Client: The target is the D-alanyl carrier protein of Streptococcus pneumoniae, with this sequence: MDIKSEVIEIIDELFMEDVSDMMDEDLFDAGVLDSMGTVELIVEIENRFDIRVPVTEFGRDDWNTANKIIAGIVELQNA

The starting binder is a nanobody: QVQLVESGGGLVQAGGSLRLSCAASGSTFSIKADGWYRQAPGKERELVAAIVRKYDTLYYADSVKGRFTISRDNAKNTVYLQMNSLKPEDTAVYYCAAYLGRRGYTYWGQGTQVTVSS

This is the structural model for those sequences.
Amino acid sequence: MDIKSEVIEIIDELFMEDVSDMMDEDLFDAGVLDSMGTVELIVEIENRFDIRVPVTEFGRDDWNTANKIIAGIVELQNA
Amino acid sequence: QVQLVESGGGLVQAGGSLRLSCAASGSTFSIKADGWYRQAPGKERELVAAIVRKYDTLYYADSVKGRFTISRDNAKNTVYLQMNSLKPEDTAVYYCAAYLGRRGYTYWGQGTQVTVSS
């Protein structure tokens, strides 16, 4: 399963939200994420993709859309 | 339904320690994450520490790393926040939270005041 499909699935599993038609929308403004939800998401990503997500990089402006999250995962996997 | 009761707050000198407790009752098996938030006067409530239950993973805000430790006692349904090397900027009302999922399923305690004097 590609990274895009996995991210959409993770968000659906954690938050019961289908973001496939809102990949560039701000997830905090959309009400999909809050601070505790963000922690839950980071932990799931770390475990699903076997990566370490720096806490400072998972800030609101850097990782606040599904497409930014996908790009961040790709970057961290290639690090 | 989940009910949370915080205890352990108080006045402490800078450099001192406090241990906060958060006793949970009700349908606690549905909790996905346990957390401690704090709110200083004139500031927004911020997440300080959390336990993500699925992976037993701990989270800490950068401002408290190395000084605060979150832990959980399953037998007592109690979550603790051990606060060491306290600073005046740690002064806030501390709230425990039980996070059951994003859709408004977060339960809050009443808050406990922590005041750190210089």

Where does it sit?

Consultant: It covers the target helix bearing Met36, Val39, Val43 and Glu44, while its CDR3 reaches toward Phe15, Glu17, Gly31 and Val32. Numbering runs sequentially along each chain, without an antibody scheme. All structures and outcomes here are computed predictions, not laboratory measurements. Each design is compared with its parent, the best design up to that point.

Client: What does p.Arg102Asp do in CDR3?

Consultant: Computed binding is essentially unchanged, and the parent stays. Arg102 lies against target Phe15 and Val32 and hydrogen bonds to the backbone of Gly31 and Val32. The shorter, oppositely charged aspartate touches Met16 instead. The arginine's contacts therefore seem dispensable, or are offset by small shifts elsewhere.

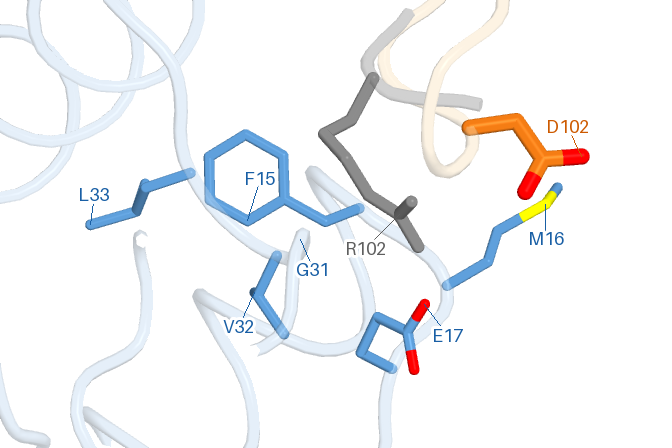
The p.Arg102Asp site near target Phe15, Met16, Gly31 and Val32, with the old side chain gray, the new one orange and target residues blue. Only one of the repeated predictions is pictured each time, with dashes for its possible hydrogen bonds; the text counts only contacts that most of the models share.

Client: And p.Tyr55Lys, in CDR2?

Consultant: It scores below the parent. Tyr55 rests against target Val43, Glu44 and Asn47, with a hydrogen bond to Glu44. With lysine the nanobody adopts another pose, in which this residue meets target Asp50, Ile51 and Arg52. Its salt bridge to Asp50 apparently cannot make up for the original fit.

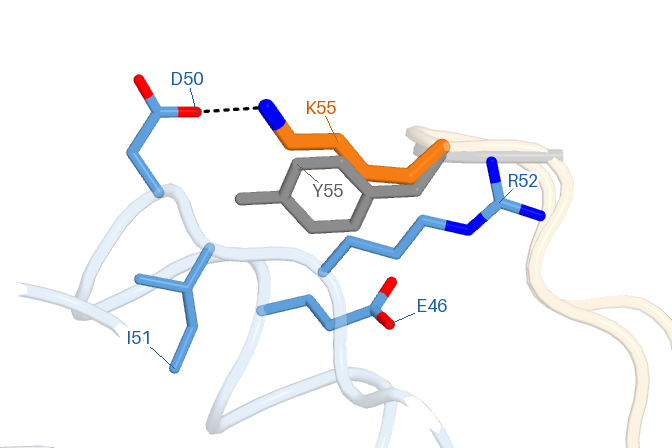
The p.Tyr55Lys site with target Asp50, Ile51 and Arg52, the old binder overlaid on the new pose.

Client: What about p.Tyr55Leu?

Consultant: The modelled interface deteriorates, and the pose changes again. Leucine leaves the tyrosine's site and touches target Arg52, with a backbone hydrogen bond. A hydrophobic side chain alone seems insufficient to hold the original arrangement, so Tyr55 stays.

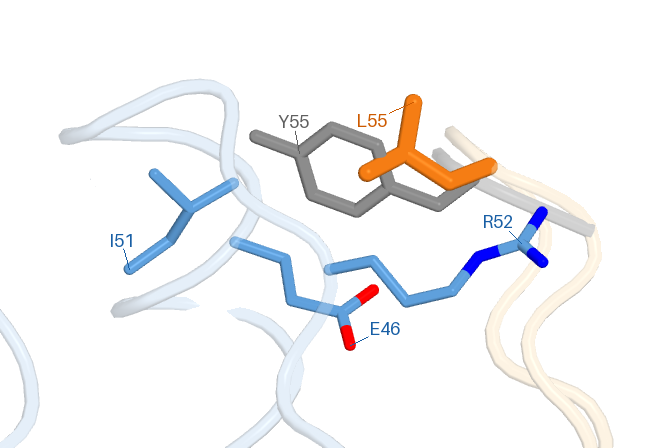
The p.Tyr55Leu site with target Glu46, Ile51 and Arg52, the old binder overlaid on the new pose.

Client: How does p.Asp34Asn fare in CDR1?

Consultant: Computed binding drops sharply, and no reliable pose emerges. The binder's Asp34 only grazes target Met36, so its contacts do not explain the loss. Its charge may help organize the nanobody's own loops, though that is conjecture. The aspartate is retained.

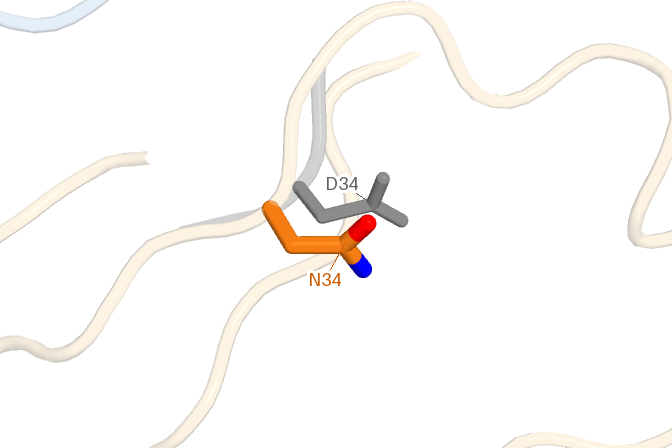
The binder's p.Asp34Asn site, with no target residue near enough to be drawn.

Client: What happens with p.Val52Ile in CDR2?

Consultant: The modelled interface improves, and this design becomes the parent. Valine touches target Val43, while isoleucine reaches both Val43 and Val39. Those residues lie a helical turn apart, and the extra carbon plausibly fills the hydrophobic space between them while keeping valine's branched shape.

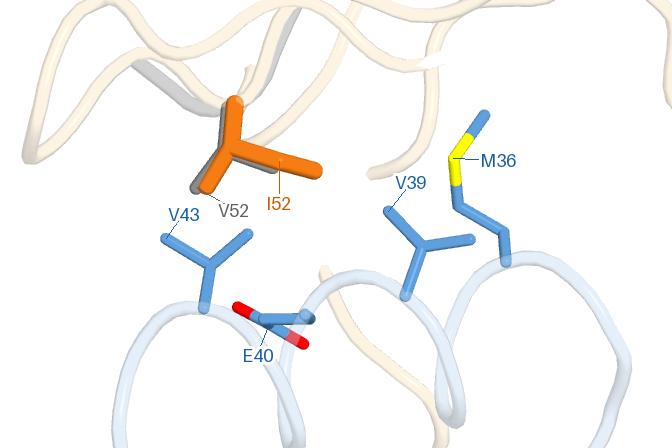
The p.Val52Ile site with target Met36, Val39, Glu40 and Val43.

Client: And p.Thr57Leu, further along that loop?

Consultant: This design scores far below the parent and is dropped. Both threonine and leucine touch target Val43. Elsewhere, binder Tyr99 gains contact with Gly37 but loses a hydrogen bond to Glu40, and binder Arg102 lets go of Phe15 and Gly31. Leucine may be too bulky, but the contacts give no clear cause.

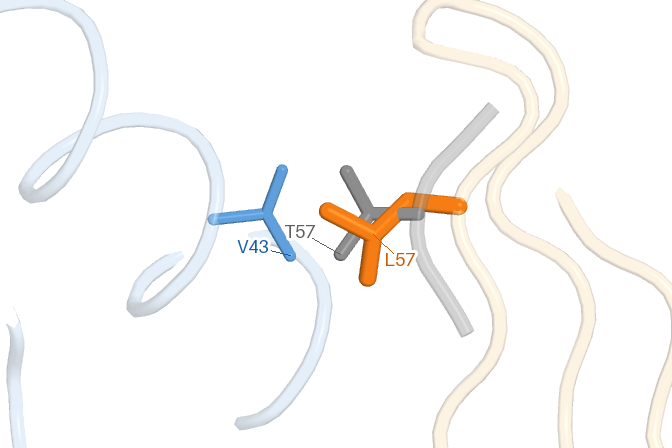
The p.Thr57Leu site beside target Val43.

Client: What comes of p.Lys32His + p.Tyr105Asp?

Consultant: Computed binding goes up, and both substitutions are carried forward. In CDR1, Lys32 only brushes target Leu14 and Glu40, whereas histidine settles against both and hydrogen bonds to Glu40. Position 105 in CDR3 has no lasting target contact either way. Histidine is the more visible candidate, but neither substitution is isolated, so the credit belongs to the pair.

Binder Ile52 also gains contact with Glu40. Tyr99 and Arg102 lose the same contacts as with p.Thr57Leu, so those losses alone are unlikely to explain that earlier result.

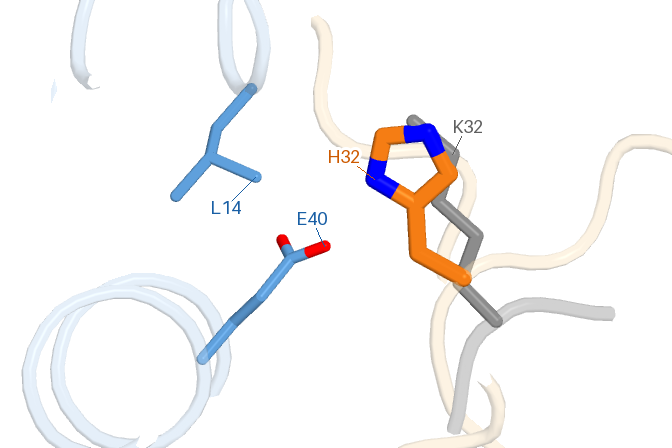
The p.Lys32His site with target Leu14 and Glu40.

Client: What does p.Ile52Phe do?

Consultant: The modelled interface deteriorates badly, so Ile52 remains. Phenylalanine keeps target Val39 and Glu40 but trades Val43 for Met36. Binder His32 also loses Leu14, and Lys54 no longer lies snugly against Glu44. The ring probably exceeds the space that isoleucine fills and displaces its neighbours.

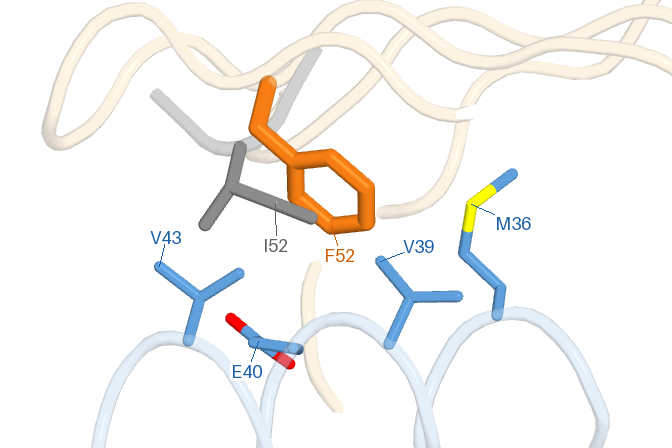
The p.Ile52Phe site with target Met36, Val39, Glu40 and Val43.

Client: How about p.Ile52Val + p.Tyr59Arg?

Consultant: The pair scores below the parent, and neither is kept. Valine touches the same target residues as isoleucine. Arg59 retains the tyrosine's contact with Val39, adding Val43 and a salt bridge to Glu46, but binder His32 loses Leu14 and Ala50 loses Met36. Valine was already the weaker choice in the earlier prediction, so the arginine cannot be judged by itself.

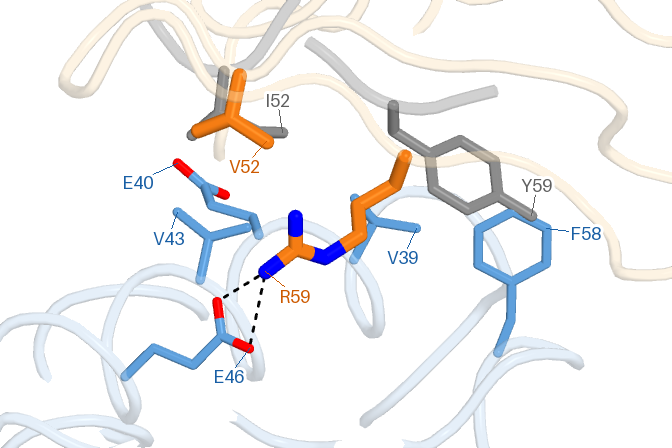
The p.Ile52Val + p.Tyr59Arg sites with target Val39, Glu40, Val43 and Glu46.

Client: What about p.Thr106Tyr in CDR3?

Consultant: Computed binding rises, making this the new parent. Thr106 has no stable contact with the target. Tyrosine lies against target Asp34 and Met36 and hydrogen bonds to that aspartate. A long aromatic side chain with a polar tip seems well suited to a spot where a methionine adjoins a carboxylate.

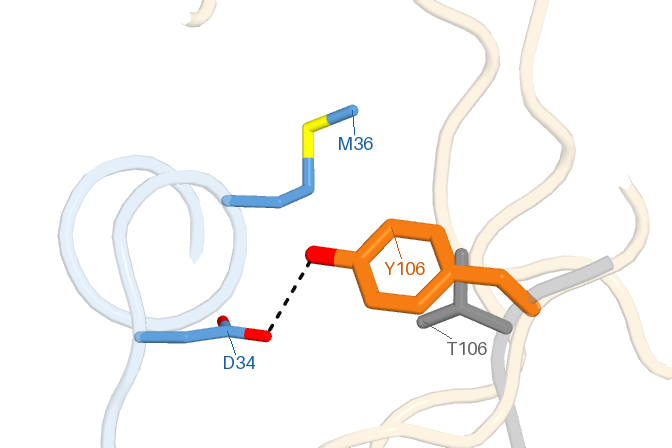
The p.Thr106Tyr site with target Asp34 and Met36.

Client: And p.His32Arg?

Consultant: It scores level with the parent, which keeps His32. Arginine still touches target Leu14, adds a hydrogen bond to its backbone and forms a salt bridge with Glu40, while binder Tyr99 loses Gly37. Either side chain seems able to serve Leu14 and Glu40, and a full positive charge brings no predicted gain.

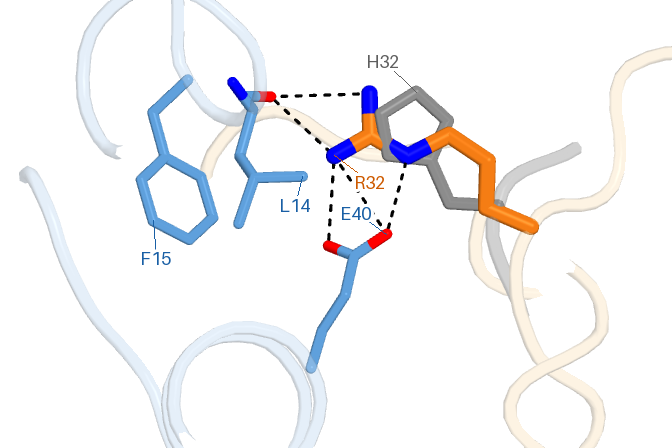
The p.His32Arg site with target Leu14, Phe15 and Glu40.

Client: How does p.Tyr99Trp turn out in CDR3?

Consultant: Computed binding falls steeply, and Tyr99 stays. Tyrosine sits against target Met36 and Gly37. Tryptophan keeps both and adds Phe15 and Glu40, but binder His32 loses its hold on Leu14 and Glu40, hydrogen bond included. The larger ring may gain its contacts at the histidine's expense.

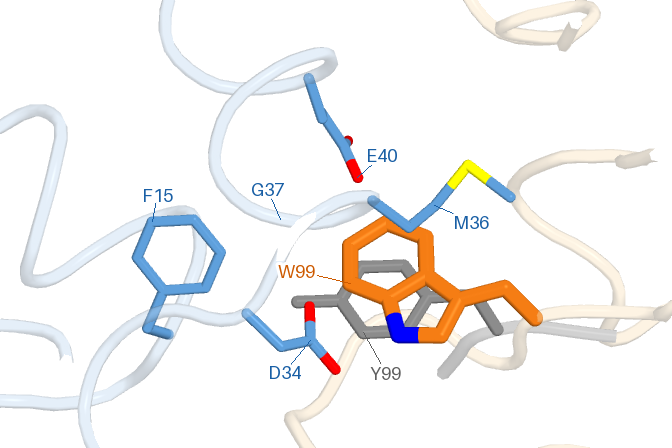
The p.Tyr99Trp site with target Phe15, Met36, Gly37 and Glu40.

Client: What is the effect of p.Tyr55Phe?

Consultant: The modelled interface deteriorates severely, and the substitution is discarded. Phenylalanine lacks only the hydroxyl, yet the pose changes and the ring moves from target Val43, Glu44 and Asn47 to Glu46, Asp50, Ile51 and Arg52. Together with the lysine and leucine results, this suggests that tyrosine's hydrogen bond to Glu44 helps fix the pose.

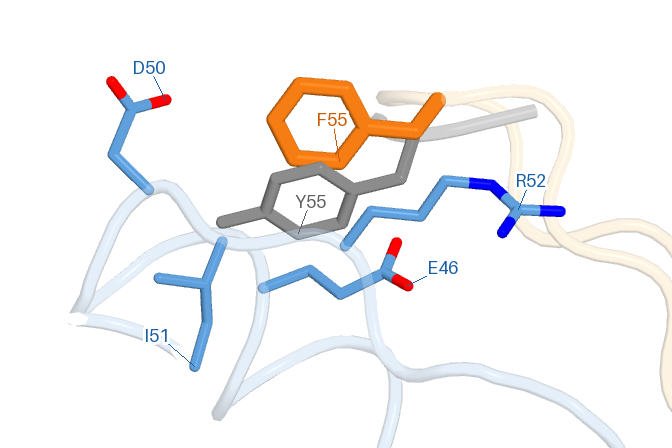
The p.Tyr55Phe site with target Glu46, Asp50, Ile51 and Arg52, the old binder overlaid on the new pose.

Client: And p.Tyr99Leu?

Consultant: It scores below the parent and is set aside. Leucine gives up target Gly37 and only skims Met36 and Glu40. Binder His32 again loses Leu14 and Glu40. Since both a smaller and a larger residue have that effect, crowding cannot be the whole explanation. Tyrosine's particular shape may support the histidine's position.

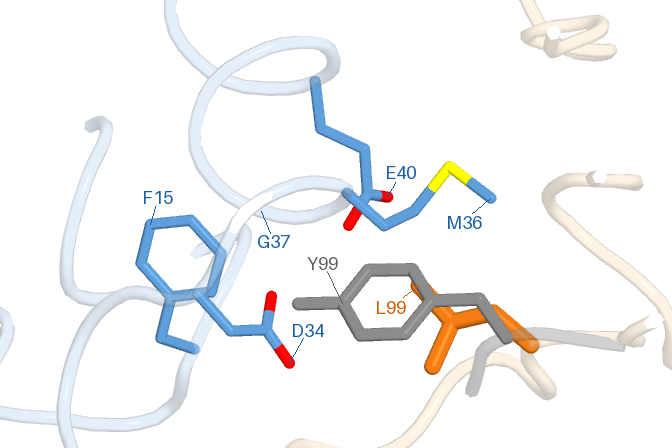
The p.Tyr99Leu site with target Phe15, Met36, Gly37 and Glu40.

Client: What does p.Arg102Tyr do?

Consultant: Computed binding holds about steady, so the parent is retained. In this parent, Arg102 makes only glancing contact with target Phe15 and Met16, while tyrosine rests on Met16. As with aspartate, very different chemistry makes little difference, suggesting a tolerant position at the rim.

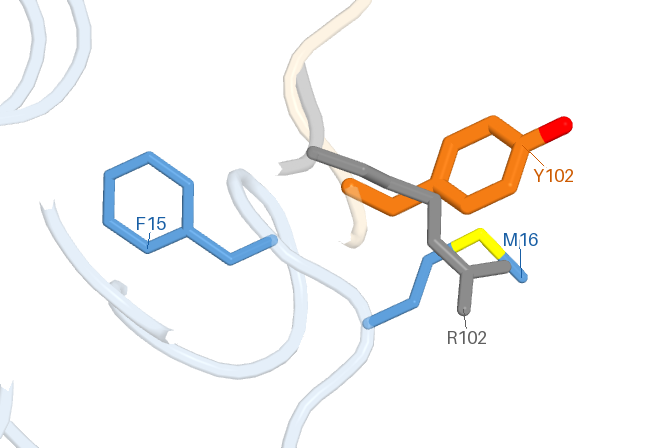
The p.Arg102Tyr site with target Phe15 and Met16.

Client: And p.His32Glu?

Consultant: This design scores far below the parent, and His32 stays. The pose changes, with glutamate leaving target Leu14 and Glu40 to touch Val43 and hydrogen bond to Asn47. Repulsion from Glu40 is a likely reason, consistent with histidine and arginine both being accommodated there.

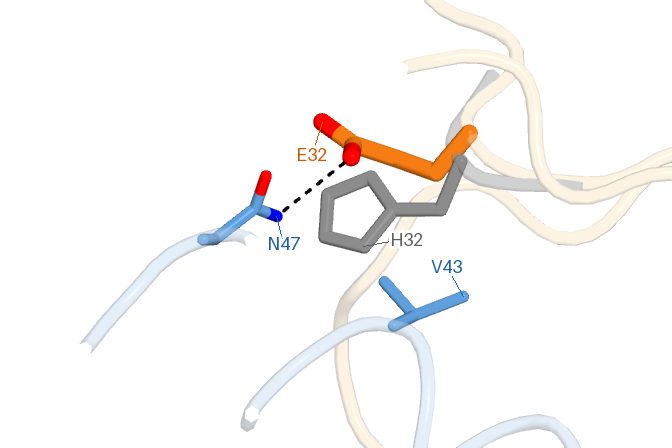
The p.His32Glu site with target Val43 and Asn47, the old binder overlaid on the new pose.

Client: Which design is best overall?

Consultant: The one carrying p.Lys32His + p.Val52Ile + p.Tyr105Asp + p.Thr106Tyr. It scores far above the start and has a confidently predicted interface, though real binding remains unknown. Its sequence is: QVQLVESGGGLVQAGGSLRLSCAASGSTFSIHADGWYRQAPGKERELVAAIIRKYDTLYYADSVKGRFTISRDNAKNTVYLQMNSLKPEDTAVYYCAAYLGRRGDYYWGQGTQVTVSS

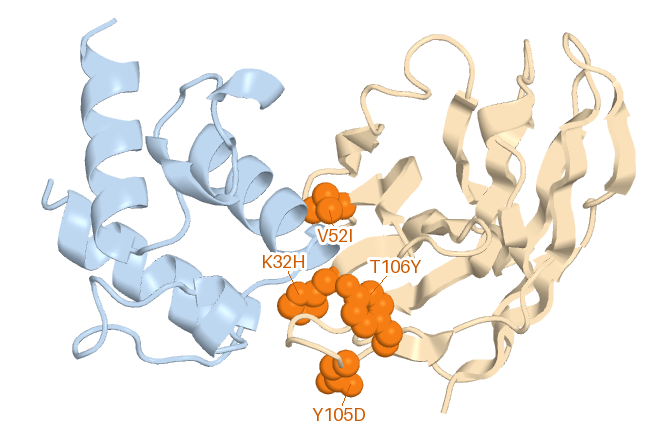
The whole final complex, with the target pale blue, the binder pale orange and side chains that differ from the start as orange spheres.

Client: So what does this target want from a binder?

Consultant: The predictions favor closely fitted hydrophobic cover along its helix, with hydrogen bonds to the surrounding acidic residues. Target Met36 is enclosed by binder Ala33, Leu47, Ala50, Tyr99 and Tyr106. Target Val39 and Val43 suit a medium, branched side chain, isoleucine at binder position 52, with Thr57 and Tyr59 alongside.

They also favor tyrosine at binder position 55 for target Glu44, at 99 for Met36 and Gly37, and at 106 for the target's Asp34. Histidine or arginine at 32 suits Leu14 and Glu40. Binder Lys54 and Arg103 form salt bridges with Glu44 and Glu17, though neither is varied, and Asp105 has no demonstrated role of its own. Position 102 tolerates varied chemistry.

The predictions argue against an acid at binder position 32, phenylalanine at 52, leucine at 57, and replacing Tyr55, Tyr99 or the binder's Asp34. They favor added contacts that leave the pose and the neighbouring interactions intact.